Interface mutations in a minibinder directed at a Pseudomonas cold-shock protein

The target was a cold-shock protein from Pseudomonas, with the sequence: MEKLTGTIKSFTVETSFRGSDYEAVVTPDNGGPDIKIKGSNLNPSLKPGEKVTYLTTTDPKGNRYYTLNS

The starting design was a minibinder of 75 residues: MSEILREVVRVIKSRPKLRRRFLKEGRENLREVIMSASNLSPDEAQALRNLLNIAANGEDGFEWAVDEVIKELRQ

The site lay across the target's strands and adjoining loops. Binder helix 4 ran over target Gly39, Ser40, Tyr65 and Thr67, while helix 3 reached target Asp21. From helix 5, binder Trp64 rested against target Thr57, Asp59, Pro60 and Tyr65, and the binder's amino-terminal end met target Met1, Leu55 and Thr57.

All structures and outcomes were computed rather than measured, with each effect judged by a score for the predicted interface. Each candidate was compared with the parent sequence, the best design up to that point. Residues below belong to the binder unless assigned to the target.

The first candidate combined p.Arg31Lys, p.Gln46Asp and p.Asn57Glu. Arg31 had formed a salt bridge with target Asp21 and a hydrogen bond with target Ser40, Gln46 had bonded to the backbone of target Leu68, and Asn57 had rested on target Tyr65. The candidate ranked far lower and could not be placed reliably on the target. A carboxylate beside an aromatic ring or a backbone carbonyl may have been unfavorable.

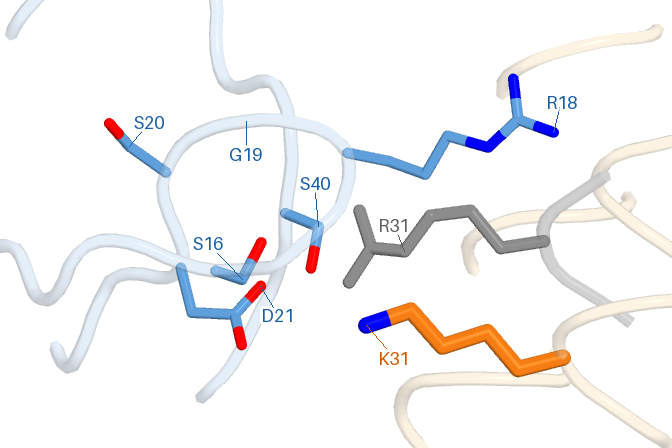
The p.Arg31Lys mutation, with the old side chain in gray, the new one in orange, and target residues including Arg18, Asp21 and Ser40 in blue. Here and below, any dashes link polar atoms that lie close in one sampled model; only those that persist from model to model count as bonds in the text.

The next mutations were p.Ser2Asp, p.Arg31Ala and p.Leu52Tyr. Ser2 had hydrogen bonded to target Thr57, Arg31 had paired with target Asp21, and Leu52 had grazed target Ser40. Together they were expected to hurt. Asp2 kept the hydrogen bond and Tyr52 leaned on target Ser40, but Ala31 only brushed target Arg18. The lost salt bridge, along with lost packing at Asn53 and Ala56, probably contributed.

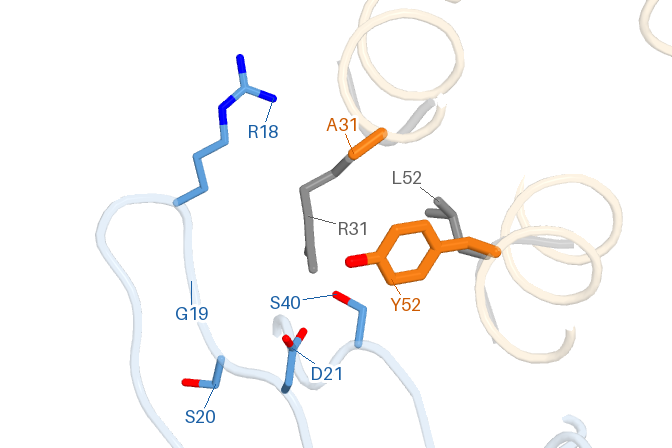
The p.Arg31Ala and p.Leu52Tyr mutations near target Arg18, Asp21 and Ser40.

The third candidate joined p.Arg31Lys, opposite target Asp21, with p.Asn53Gln and p.Gly61Phe. Asn53 had sat against target Gly39 and Thr67, bonding to the latter and to the backbone of target Ser40, while the Gly61 backbone had bonded to target Tyr65. This design was far inferior by the score, and its binding mode was uncertain. These closely fitted positions may have lacked room for larger side chains.

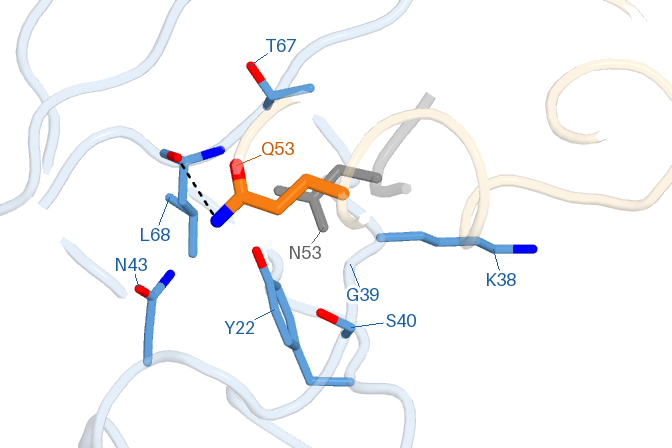
The p.Asn53Gln mutation beside target Gly39, Ser40 and Thr67.

In the fourth candidate, p.Gln46Asn shortened the residue that had reached target Leu68 and Asn69, while p.Arg49Met and p.Asp60Glu replaced residues with only glancing contacts. It ranked lower. Glu60 gained a hydrogen bond to target Asn63 and Met49 remained peripheral, but Asn46 lost the bond to the target backbone, plausibly because its amide fell one methylene short.

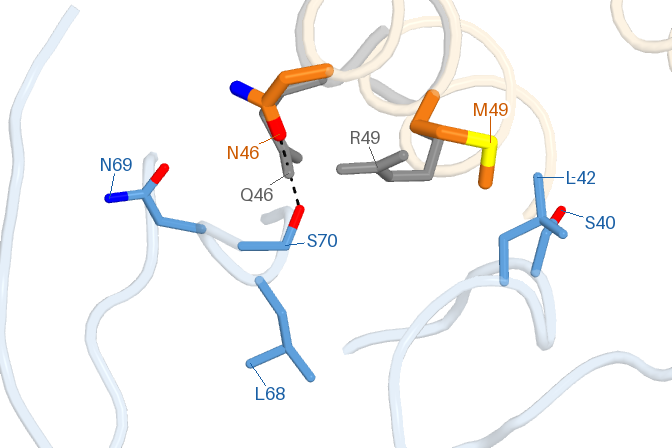
The p.Gln46Asn and p.Arg49Met mutations with target Ser40, Leu68, Asn69 and Ser70.

The fifth carried p.Glu3Lys, p.Asn57Asp and p.Asp60Tyr. Glu3 had lain against target Met1 and Asn57 against target Tyr65, with Asp60 skimming target Asn63 and Tyr65. The set was predicted to destabilize the complex severely, leaving no dependable structure. An acid at position 57 was again a suspect, although it had not been tested alone.

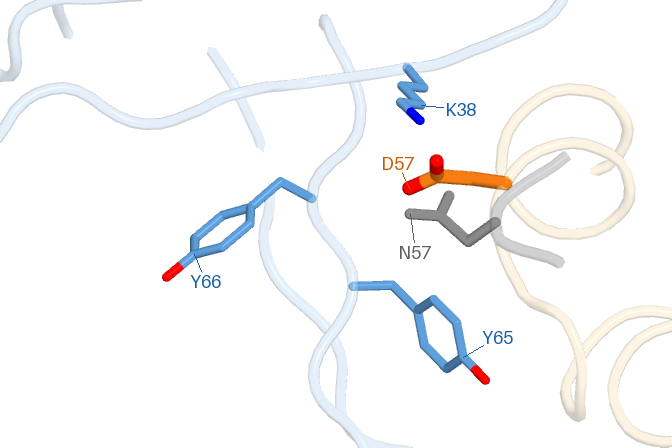
The p.Asn57Asp mutation near target Lys38, Tyr65 and Tyr66.

The sixth candidate comprised p.Arg31Lys, p.Asn53Ser and p.Ala56Tyr. Arg31 had engaged target Asp21 and Ser40, Asn53 had bridged target Ser40 and Thr67, and Ala56 had touched only target Gly39. It was predicted to bind more tightly and became the parent sequence. Lys31 kept both partners and added a bond to the backbone of target Arg18, while Ser53 bonded to the backbone of target Lys38 and stayed against target Thr67. Tyr56 spread over target Asp21, Lys38, Gly39 and Ser40, hydrogen bonding to the aspartate. Covering surface that alanine could not reach probably helped, and Lys31 was evidently not sufficient to cause the earlier losses.

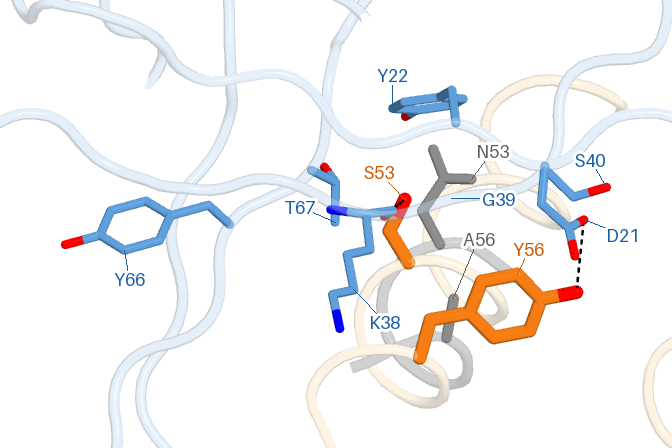
The p.Asn53Ser and p.Ala56Tyr mutations with target Asp21, Lys38, Gly39 and Thr67.

Next came p.Lys31Tyr, p.Tyr56Arg and p.Gly61Ala, which replaced both partners of target Asp21 and the glycine bonded to target Tyr65. The candidate ranked higher, and all three mutations were carried forward. Tyr31 lay along target Arg18 and bonded to its backbone, and Ala61 traded the hydrogen bond for packing against target Tyr65. Arg56 covered target Asp21, Lys38 and Gly39 and bonded to the backbone of target Tyr22 and Gly39. A long, cationic hydrogen bond donor probably suited this patch of backbone beside an acid.

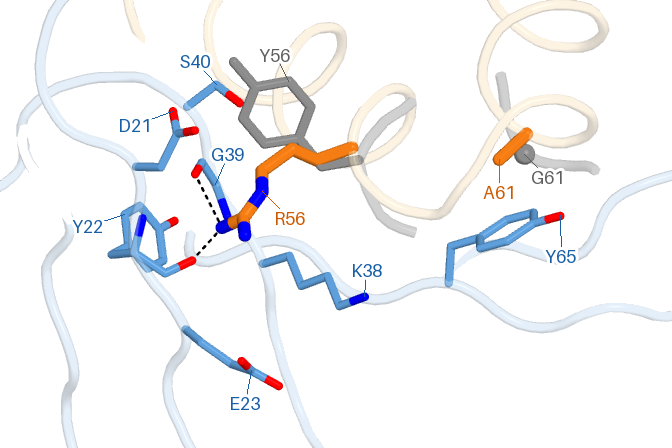
The p.Tyr56Arg and p.Gly61Ala mutations with target Asp21, Tyr22, Gly39 and Tyr65.

The eighth candidate introduced p.Ile4Ser, p.Tyr31Phe and p.Arg49Gln. Ile4 had nestled against target Leu55 and Thr57, Tyr31 against target Arg18, and Arg49 against target Asn41. Binding was predicted to be much weaker, and no credible arrangement emerged. Loss of the hydrophobic isoleucine was one possible cause.

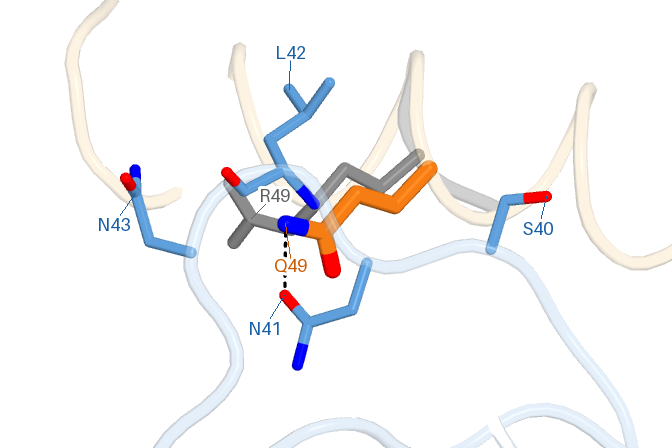
The p.Arg49Gln mutation near target Ser40 and Asn41.

With p.Glu3Ala, p.Glu7Asp and p.Arg56Gln, the ninth altered two glutamates that had flanked target Met1 and the arginine lying over target Asp21. It was inferior by the score. Ala3 still met target Met1, but Asp7 hardly reached it. Gln56 hydrogen bonded to target Asp21, Gly39 and Ser40, yet lacked the positive charge and the bond to target Tyr22, either of which may have mattered.

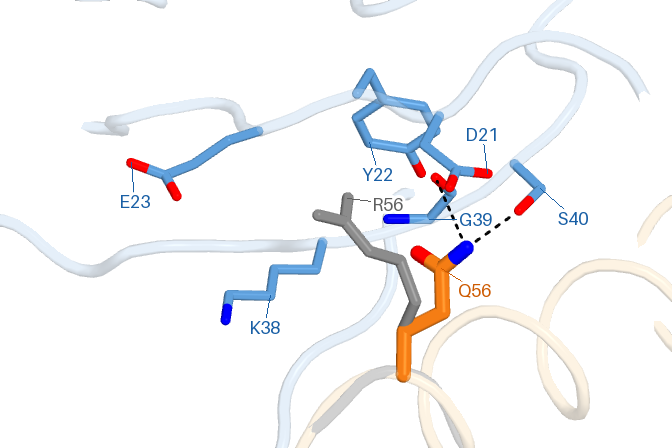
The p.Arg56Gln mutation beside target Asp21, Tyr22, Gly39 and Ser40.

The tenth candidate contained p.Tyr31Asp, p.Gln46His and p.Leu52Asn. Tyr31 and Gln46 had bonded to the target backbone at Arg18 and Leu68, respectively, and Leu52 had grazed target Ser40. It ranked far lower. His46 shifted to target Asn69 and Ser70, and Asn52 bonded to target Ser40, but Asp31 found no lasting partner and Arg56 lost its backbone bonds. An added acid near target Asp21 may have unsettled this region.

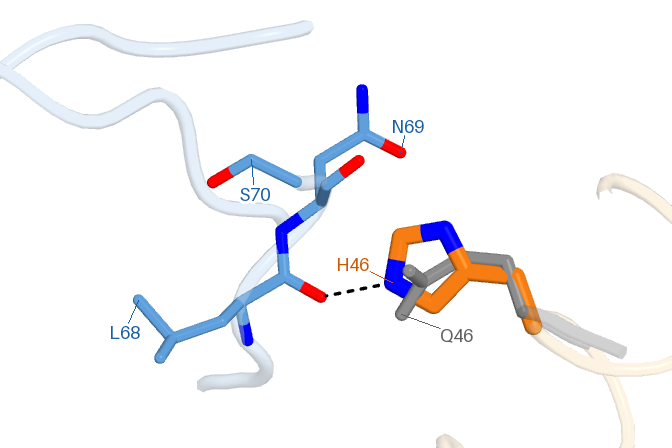
The p.Gln46His mutation with target Leu68, Asn69 and Ser70.

The mutations p.Glu7Gly, p.Arg49Tyr and p.Asn50Asp followed. Glu7 had contacted target Met1, Arg49 had met target Asn41, and Asn50 had packed against and hydrogen bonded to target Thr67. The combination was expected to hurt greatly, and its contacts could not be assigned. Glycine may have weakened helix 1, or aspartate may have been a poor substitute for a neutral amide that can donate hydrogen bonds.

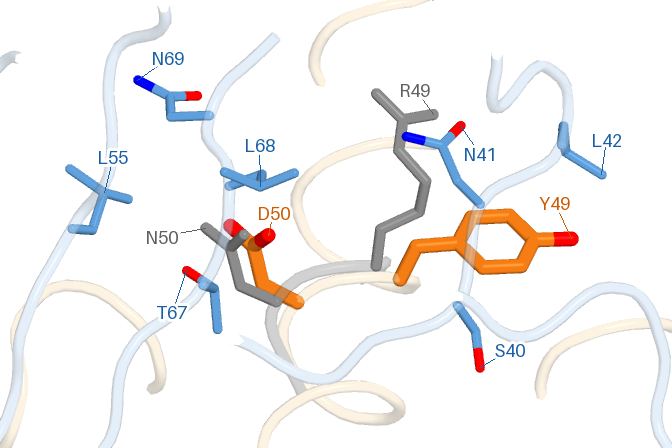
The p.Arg49Tyr and p.Asn50Asp mutations near target Asn41 and Thr67.

The twelfth candidate applied p.Glu3Asp, p.Asn50Gly and p.Arg56Phe to residues that had touched target Met1, Thr67 and Asp21, respectively. It was far inferior by the score and had no trustworthy orientation. Neither glycine nor phenylalanine offers side-chain hydrogen bonds, so helix 4 had probably lost polar anchors at both positions.

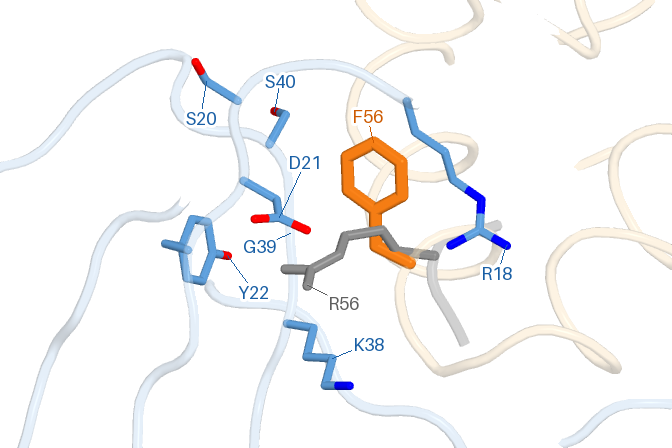
The p.Arg56Phe mutation beside target Asp21, Tyr22, Lys38 and Gly39.

The thirteenth combined p.Leu52Glu, p.Asn57Ala and p.Ala61Gly. Leu52 had scarcely reached target Ser40, while Asn57 and Ala61 had both rested on target Tyr65. It was predicted to stabilize the complex greatly and became the parent sequence. Glu52 lay against target Gly39 and hydrogen bonded to target Ser40, Ala57 stayed on target Tyr65, and Gly61 regained its backbone bond to that tyrosine. Elsewhere, Tyr31 left target Arg18 and Ser53 lost a bond to the backbone of target Tyr66. The new bonds and the helix-favoring alanine plausibly outweighed these losses, though their contributions could not be separated.

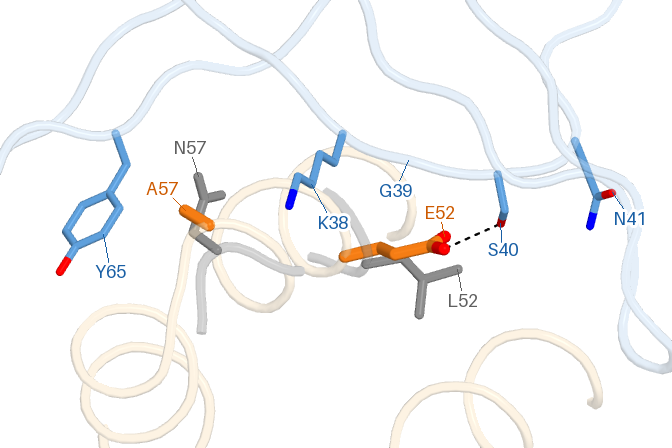
The p.Leu52Glu and p.Asn57Ala mutations with target Gly39, Ser40 and Tyr65.

The fourteenth candidate carried p.Met1Val, p.Asn50Leu and p.Ser53Trp. The binder's Met1 had no persistent contact, whereas Asn50 and Ser53 had both adjoined target Thr67, with Ser53 also bonding to target Lys38. It ranked far lower, without a well-defined complex. Leucine could not reproduce the amide's hydrogen bond, and tryptophan was probably too large for the space that serine had occupied.

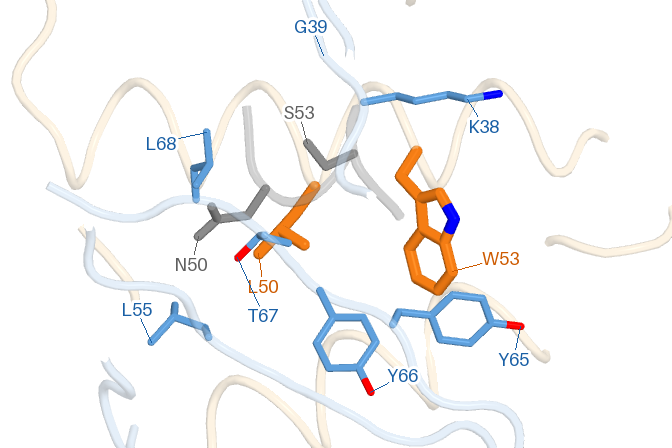
The p.Ser53Trp and p.Asn50Leu mutations, superimposed on the earlier design's pose, near target Lys38, Tyr65 and Thr67.

In the fifteenth, the mutations were p.Arg56His, p.Asp60Glu and p.Gly61Tyr. In this parent sequence Arg56 had formed a salt bridge with target Asp21, Asp60 had been peripheral, and Gly61 had bonded to target Tyr65. Much weaker binding was predicted, and the placement was unresolved. Histidine, being mostly neutral, probably forfeited the salt bridge, and a ring at position 61 may again have obstructed close approach.

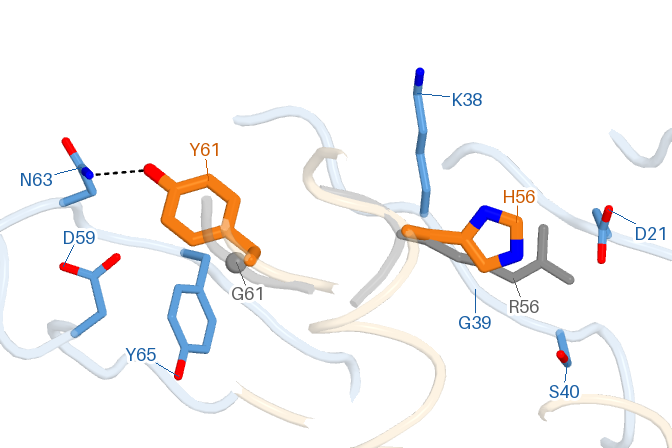
The p.Arg56His and p.Gly61Tyr mutations with target Asp21, Lys38 and Tyr65.

The sixteenth candidate introduced p.Glu32Leu, p.Glu52Arg and p.Arg56Leu. Glu32 and Arg56 had formed salt bridges with target Arg18 and Asp21, respectively, and Glu52 had bonded to target Ser40. It ranked lower. Arg52 took over the pairing with target Asp21 and Leu56 preserved the local packing, but Leu32 disengaged. New contacts at Tyr31 and Gln46 apparently did not repay the lost bonds to target Arg18 and Ser40.

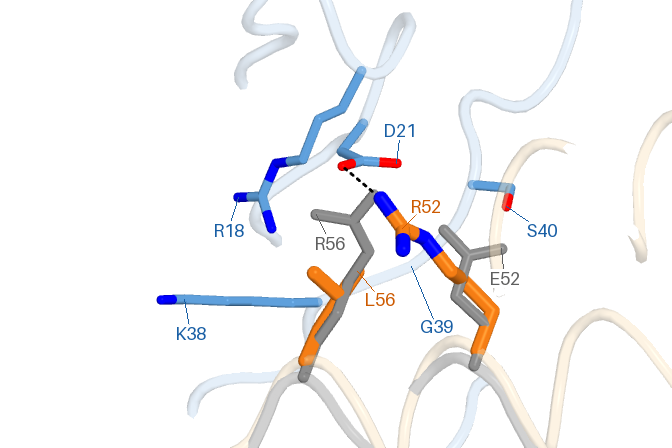
The p.Arg56Leu and p.Glu52Arg mutations near target Arg18, Asp21 and Ser40.

The seventeenth comprised p.Ser2Gln, p.Arg56Tyr and p.Asp60Phe. Ser2 had bonded to target Thr57, Arg56 had paired with target Asp21, and Asp60 had skimmed target Lys61, Asn63 and Tyr65. These mutations were expected to hurt substantially. Even so, Gln2 added a bond to the backbone of target Thr58 and Tyr56 bonded to target Arg18 and Asp21, while Phe60 stayed marginal. The salt bridge at position 56 was gone, as was the packing of Glu52 against target Gly39, but the contacts did not explain so large a decline.

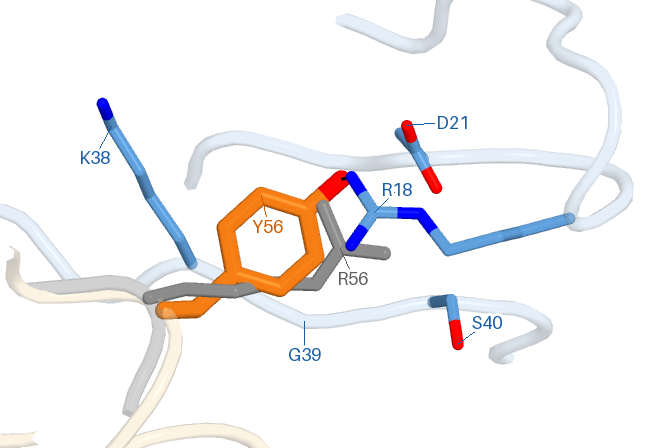
The p.Arg56Tyr mutation beside target Arg18, Asp21, Lys38 and Gly39.

The best design overall was the thirteenth candidate, which ranked far higher than the start and had a confidently predicted interface. Its net mutations were p.Arg31Tyr, p.Leu52Glu, p.Asn53Ser, p.Ala56Arg and p.Asn57Ala.

Its sequence was: MSEILREVVRVIKSRPKLRRRFLKEGRENLYEVIMSASNLSPDEAQALRNLESIARAGEDGFEWAVDEVIKELRQ

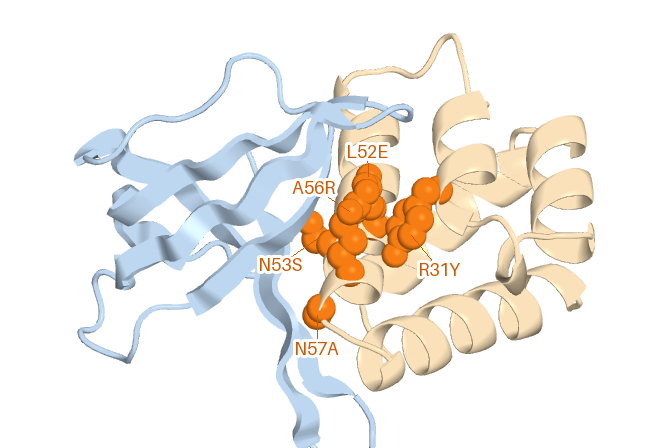
The whole final complex, with the target in pale blue, the binder in pale orange, and side chains that differ from the start as orange spheres.

Because mutations always came in groups, preferences at single positions remained inferences. The predictions favored an interface centered on helix 4, with arginine at 56 against target Asp21, glutamate at 52 bonding to target Ser40, and the amides of Gln46 and Asn50 meeting target Leu68 and Thr67. Where the chains came close, they favored small residues: serine at 53 by the backbone of target Lys38, and alanine at 57 and glycine at 61 by target Tyr65. Ile4, Ile54 and Trp64 supplied hydrophobic packing, Ser2 and Glu3 bonded to target Thr57 and Met1, and Glu32 paired with target Arg18. The predictions disfavored designs with bulky residues at 53 or 61, acids at 31 or 57, serine at 4, or any of the tested replacements for Gln46, Asn50 and Arg56.